Side-chain substitutions in a minibinder against a Legionella chagasin-domain protein

A tryptophan in a surface loop is the landmark of this site on the target, the proteinase inhibitor I42 chagasin domain-containing protein from Legionella. The binder is a helical minibinder of 88 residues. All structures and outcomes here come from computational prediction of the interface, and none is measured.

Target sequence: MNILLGCLLMGFSILANASQDLTLNVANNVTSFVVTLAANPTTGYQWSVDQYDKDLLTLTSSQYQRPKTNLIGAGGEMKFTFSVNKGKTYPKSTKMVFSYARSWEKEPVKIQAVVVNFVNP

Starting binder: NSYYELIQQILFERNKVLSKKAKKDPELRKLLNKYFDNMEKNVENGSKKAADKAIKVLKEIERKGDKEAKESAKALIKILKVKKKQLQ

Structure prediction before any mutation:
């Protein structure tokens, strides 16, 4: 699974420079988890989910959490909630890919891979 | 709870409105690129000059846009005037 997703994204990631994968450790008995990415929509950029294992996971929510500072234009966090589909065996890990772009532009300015490790509690 | 949380909510909402319109309007897209480029400079460096340039573009959107774009531009101009006071 992980190898094939890498091939799909090579054409797009060459120009954006590969960023380090983010790692998220999640108990292998949870029904849902949240991926949190720093975002500043005042710049016009928004996170989107490019790839995830749809047989294993369902994206259930996408919410922007505003910063609590008094600085106008400060960035906050984009929160993506995924549920683990019923009846699935938890793999050791799954890889997700997100892109940060202005919605009318073809090329993202950042591509972020997130590796979710399903670990024993 | 705070006045600034309301300002940030309005900023987010109005930018989202304009971003959706830009997907279908090439002229608005050009103006929004200029606007957001100046907003990006304000995030990184906090510049009255970049805020003024962003306001100038928003005034052009206010003149040329449909009703909803005009309303969004007006609200964003007010917010940027407050931000300029934060910048000294």

That tryptophan, Trp104, shares its target loop with Arg102 and Glu105 and meets binder helices 1 and 2. The same helices cover the target's Pro41 to Gly44, while helices 1 and 4 meet another target loop, which carries Ile72. Each trial alters the working design, meaning the best one so far, and substitutions carry forward only where noted.

Trial 1 is Ile7→Glu in helix 1, and its predicted hold on the target is looser than the starting design's. The isoleucine rests against target Ile72, whereas glutamate finds no lasting partner, and binder Tyr4 and Val82 lose Ile72 too. A carboxylate probably suits this hydrophobic spot poorly.

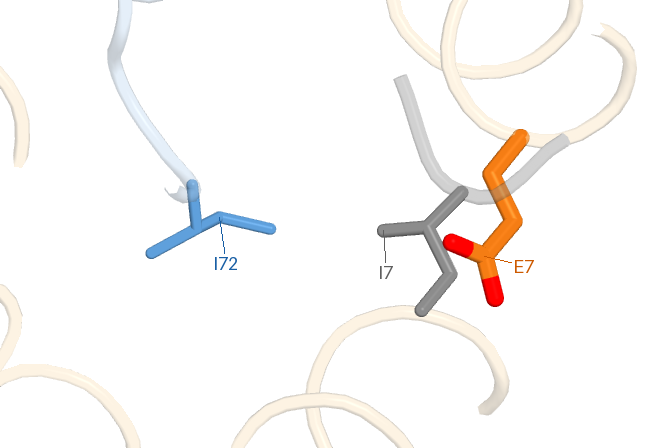
Ile7→Glu beside target Ile72, with the old side chain gray, the new one orange and the target blue. In every panel, a dashed line is a polar contact in that particular model; some don't hold up in repeat predictions, and the text doesn't count them.

Trial 2 pairs Asp37→Tyr with Glu40→Trp in helix 2, and the modelled grip loosens sharply. Both acids form salt bridges with target Arg102, and Glu40 also lies against target Thr43. The variant cannot be placed reliably, plausibly because bulky neutral rings cannot replace that charge pairing.

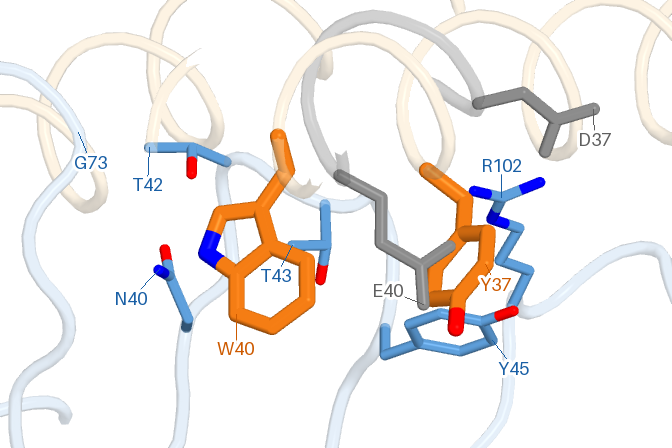
Asp37→Tyr and Glu40→Trp overlaid on the earlier pose, near target Thr43 and Arg102.

Trial 3, Ala22→Tyr with Asn33→Asp, gives a large loss of predicted affinity. Binder Ala22 touches target Trp104, and Asn33 hydrogen-bonds to it. No dependable arrangement emerges for the variant. Tyrosine may crowd the tryptophan, or aspartate may repel target Glu105.

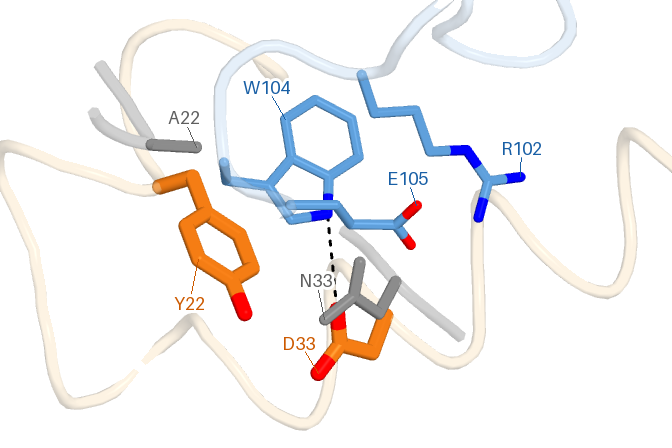
Ala22→Tyr and Asn33→Asp around target Trp104 and Glu105.

Trial 4 combines Ala22→Leu, Asp37→Val and Glu40→Trp, and is expected to bind far worse. It enlarges the small residue beside target Trp104 and removes the acids that pair with target Arg102. Either could hurt, but the modelled complex is too uncertain to show how.

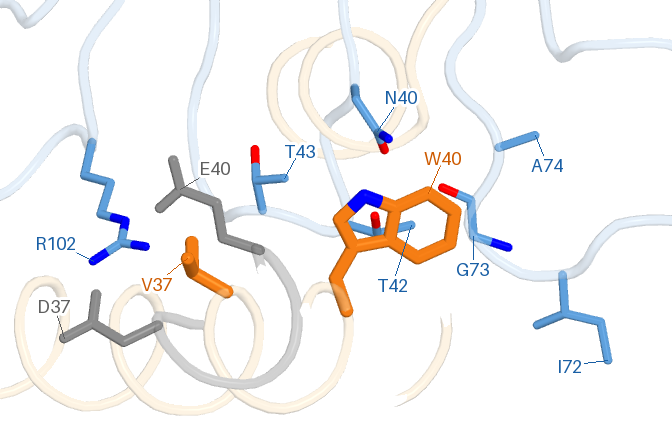
Asp37→Val and Glu40→Trp overlaid on the earlier pose, near target Thr43 and Arg102.

Trial 5, Gln8→Phe with Gln86→Ser, is a long step backward in predicted binding. Both glutamines hydrogen-bond to the target's backbone, Gln8 at Thr69 and Leu71, and Gln86 at Asn70 and Ile72. Phenylalanine leans on target Arg66 instead, and serine makes no stable contact. This loop seems to favor amides long enough to reach its backbone.

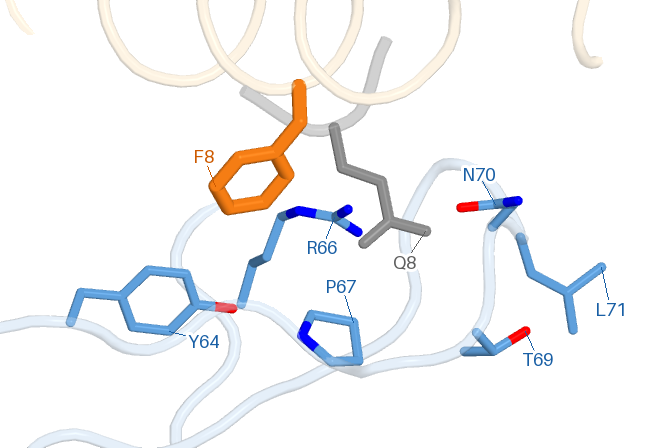
Gln8→Phe beside target Arg66, Pro67, Thr69 and Leu71.

Trial 6 swaps in Glu5→Tyr and Glu40→Trp, which severely impairs computed binding. Binder Glu5 only grazes target Arg66, while Glu40 pairs with target Arg102. The new contacts cannot be trusted, but Trp40 is the likelier culprit, since trials 2 and 4 share it.

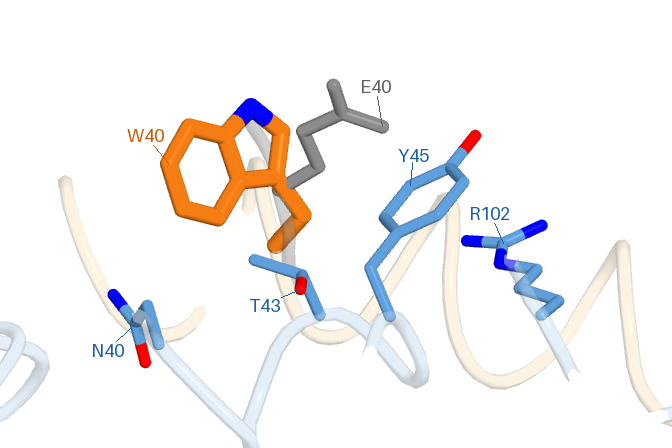
Glu40→Trp among target Asn40, Thr43, Tyr45 and Arg102.

Trial 7 makes Asn15→Val and Ile79→Ala, and the predicted hold is looser. Before and after, binder position 15 only brushes target Pro41 and Thr42, and position 79 only brushes target Ile72, so their own contacts do not explain the result. The cause may be indirect, as binder Leu11 shifts from target Thr42 to Ile72 and the backbone of binder Phe36 loses its hydrogen bond to target Arg102.

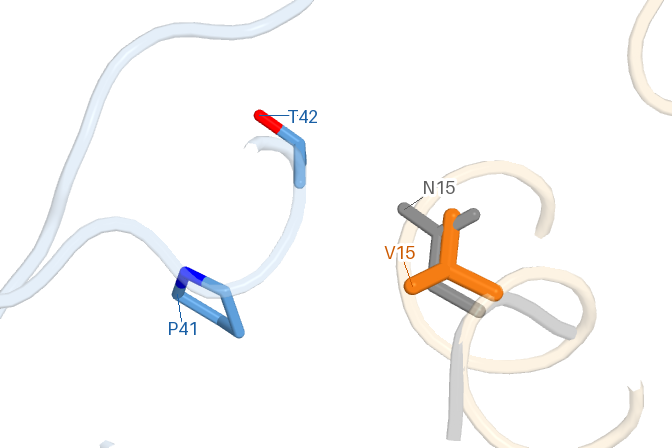
Asn15→Val next to target Pro41 and Thr42.

Trial 8 pairs Ile7→Leu with Asn33→Ser, and the modelled grip tightens. Leucine keeps the contact with target Ile72, against which binder Gln8 and Ile79 now settle too. Serine keeps the hydrogen bond to target Trp104 and adds one to Glu105. Snugger hydrophobic packing, a better-placed polar group or both may be responsible. Both substitutions enter the working design.

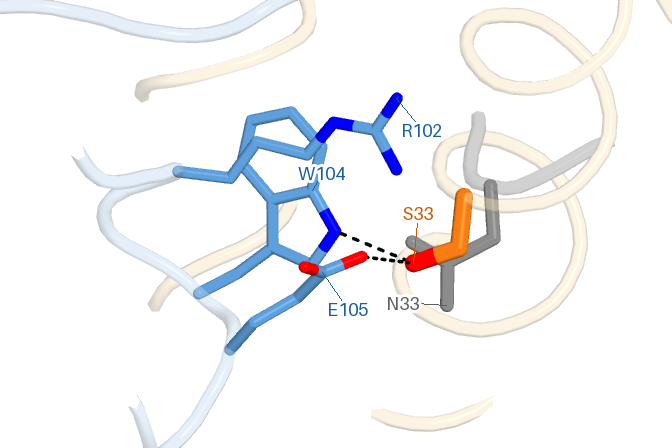
Asn33→Ser with target Arg102, Trp104 and Glu105.

Trial 9, combining Glu5→Leu, Ser33→Asn and Asp37→Glu, gives a loss of predicted affinity. Leucine gains contact with target Arg66, but asparagine gives up the bond to target Glu105, and glutamate fails to keep the salt bridge with target Arg102. Side-chain length apparently matters at position 37 as well as charge.

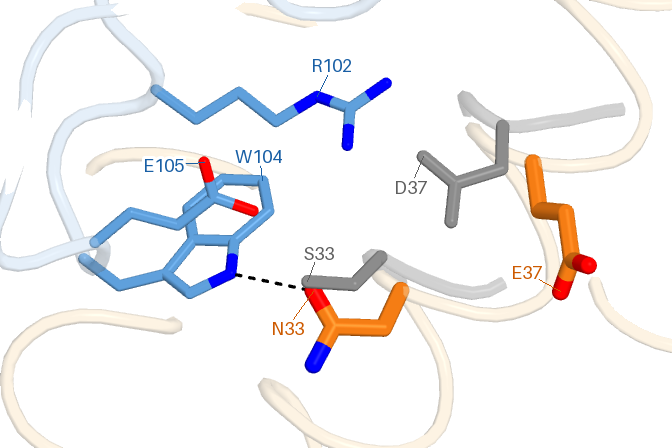
Ser33→Asn and Asp37→Glu facing target Arg102, Trp104 and Glu105.

Trial 10 makes Leu7→Met, Phe36→Leu and Gln86→Met, and is expected to bind worse. Met7 still touches target Ile72. Binder Phe36 spans target Thr42, Thr43, Gly44 and Trp104, of which leucine reaches only Thr43 and Trp104. Met86 lacks the amide that bonded to the backbone of target Asn70 and Ile72. The last two changes look the most costly.

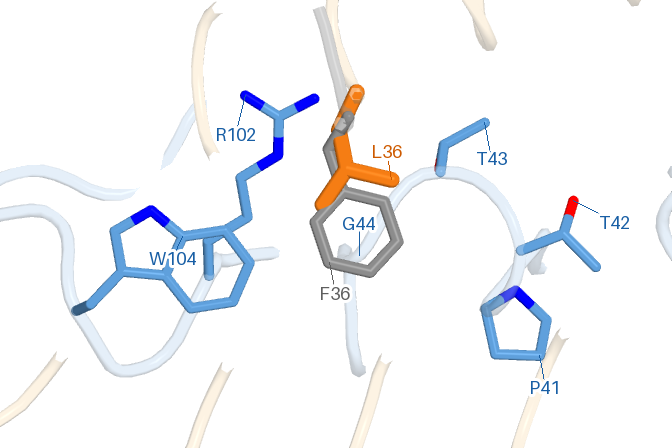
Phe36→Leu between target Thr42, Thr43, Gly44 and Trp104.

Trial 11, Glu5→Arg, is neither a gain nor a loss in predicted binding. Where glutamate only skims target Arg66, arginine lies against it and hydrogen-bonds to the backbone of target Pro67. Bringing positive charges together may cancel the benefit, and Glu5 stays.

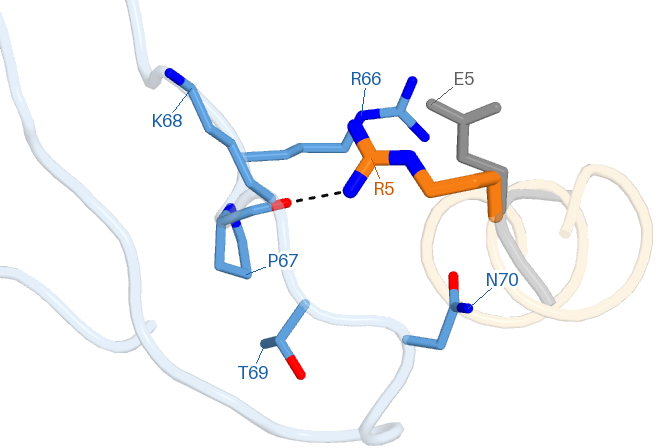
Glu5→Arg alongside target Arg66 and Pro67.

Trial 12 introduces Ser19→Thr and Phe36→Val, which impairs computed binding. Threonine touches target Trp104 just as serine does. Valine keeps most of the phenylalanine's partners and adds packing against target Arg102, but loses target Thr42, probably because it is too short.

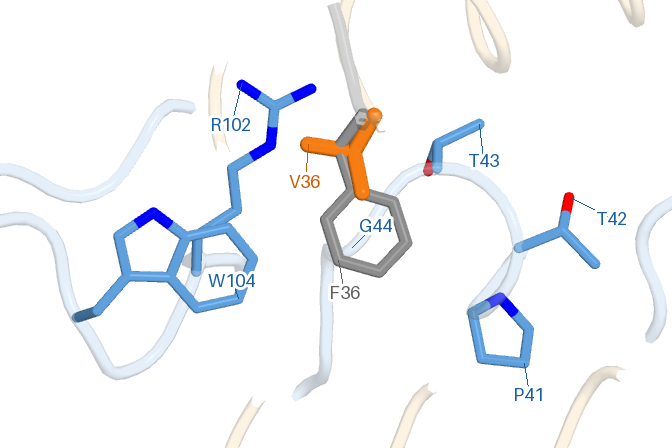
Phe36→Val with target Thr42, Arg102 and Trp104.

Trial 13 is Gln9→His, and the predicted hold is neither firmer nor looser. Histidine turns a glancing contact with target Arg66 into packing and a hydrogen bond, while binder Ser19 and Leu32 slip off target Trp104. These shifts may offset each other, and Gln9 stays.

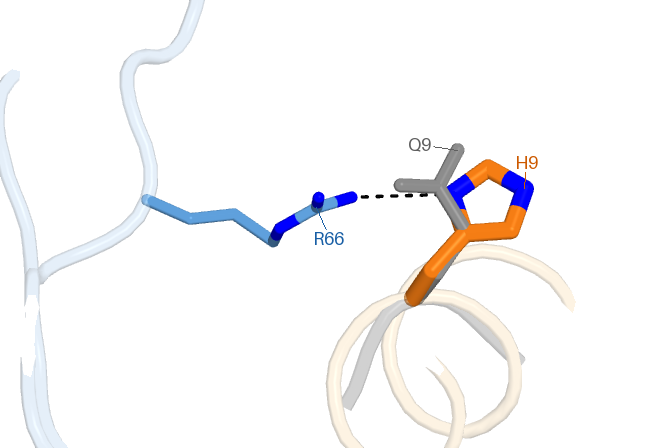
Gln9→His beside target Arg66.

Trial 14 combines Glu5→Lys, Arg29→Pro and Phe36→Val, and the modelled grip loosens drastically. Binder Arg29 and Phe36 both flank target Trp104, and Glu5 lies near target Arg66. The variant has no credible placement. Proline, which lacks a backbone NH, may distort helix 2 and compound the loss of the aromatic ring.

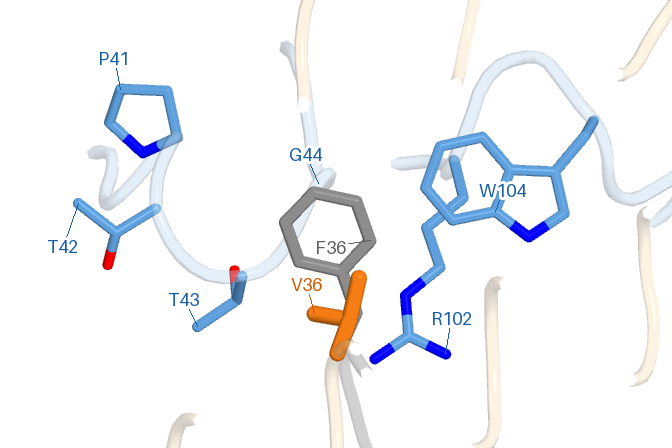
Phe36→Val near target Thr42, Thr43, Gly44 and Trp104.

Trial 15, with Asn1→Arg, Phe36→Lys and Lys83→Gln, gives a gain in predicted affinity. Binder position 1 has no persistent target contact in either form. Lys36 lies along target Thr43, Gly44 and Trp104, and hydrogen-bonds to the Thr42 backbone instead of packing against that residue. Gln83 still touches target Ile72 but drops a hydrogen bond to its backbone. These contacts offer no clear reason for the gain. All three substitutions carry forward.

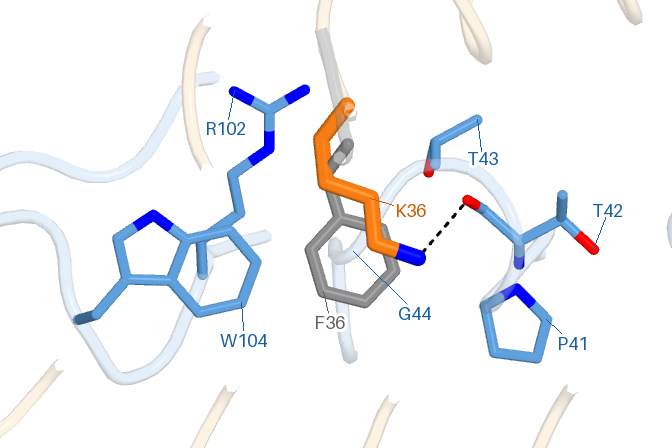
Phe36→Lys among target Thr42, Thr43, Gly44 and Trp104.

Trial 16 makes Glu40→Leu, Val43→Tyr and Val82→Met, and is expected to bind far worse. Beforehand, binder Glu40 pairs with target Arg102, Val43 sits against target Gly73, and Val82 grazes target Ile72. The new geometry is unresolved, though the missing charge and a large ring in valine's place are both plausible causes.

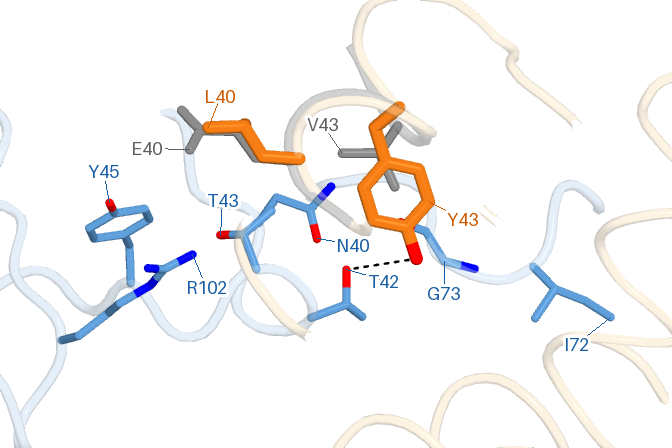
Glu40→Leu and Val43→Tyr near target Thr43, Gly73 and Arg102.

Trial 17, Lys36→Phe, is an improvement in predicted binding and is kept. The ring trades lysine's hydrogen bond for renewed packing on target Thr42. Since phenylalanine beats lysine with nothing else changed, the gain in trial 15 probably comes from Arg1, Gln83 or both.

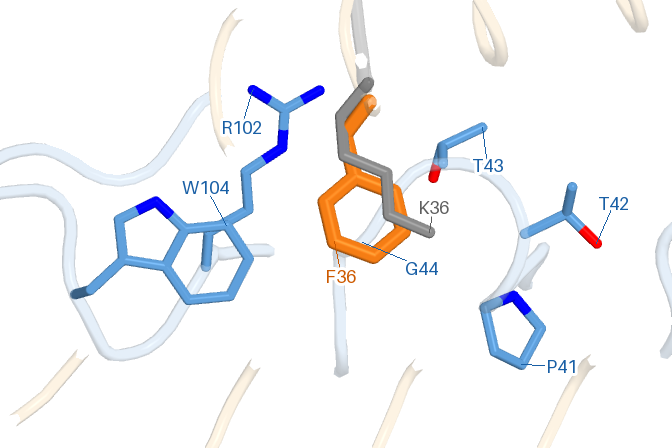
Lys36→Phe with target Thr42, Thr43, Gly44 and Trp104.

Trial 18 swaps in Phe36→Trp, which impairs computed binding. The larger ring gains packing on target Arg102 but loses Thr42. Binder Ser19 also leaves target Trp104, and Ser33 loses its bond to target Glu105, suggesting that the extra bulk disturbs the neighbors.

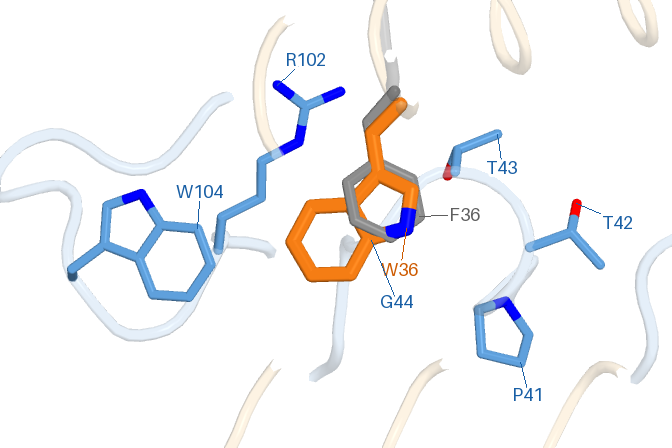
Phe36→Trp with target Thr42, Arg102 and Trp104.

The best design overall is the one from trial 17, which differs from the start by Asn1→Arg, Ile7→Leu, Asn33→Ser and Lys83→Gln. It is predicted to bind far better than the start, and its interface is modelled with confidence.

Final binder: RSYYELLQQILFERNKVLSKKAKKDPELRKLLSKYFDNMEKNVENGSKKAADKAIKVLKEIERKGDKEAKESAKALIKILKVQKKQLQ

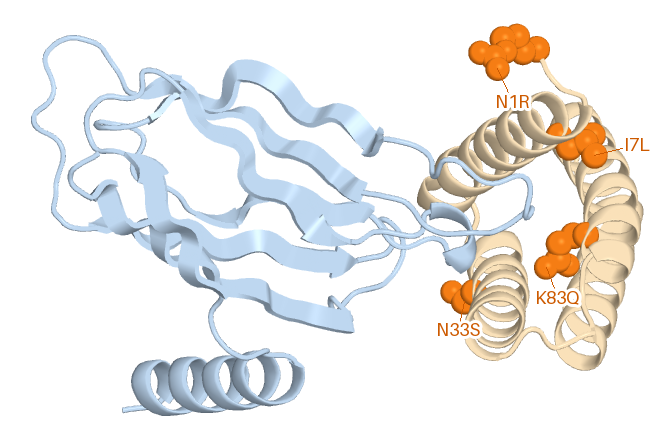
The final complex, with the target pale blue, the binder pale orange and side chains that differ from the start as orange spheres.

Against this target, the predictions favor phenylalanine at binder position 36, spanning from target Thr42 to Trp104. Lysine and tryptophan rank lower in direct comparisons, leucine and valine do so alongside other substitutions, and none of them packs against Thr42. Binder Ser19, Ala22, Arg29 and Leu32 surround the target's tryptophan, and a small hydroxyl side chain at 33 bonds to both it and Glu105. Target Arg102 appears best served by binder Asp37 and Glu40. Every variant lacking Glu40 fares far worse, although that residue is never changed alone.

Around target Ile72, the predictions favor hydrophobic packing from binder Tyr4, Leu7, Ile79 and Val82, with glutamines at 8 and 86 able to reach the loop's backbone. Extra contacts with target Arg66 from binder positions 5 and 9 bring no evident benefit. The models argue against an acid at 7 and, less certainly because other substitutions came with them, against bulk at 22 or 43, proline at 29 and replacing either acid that faces target Arg102.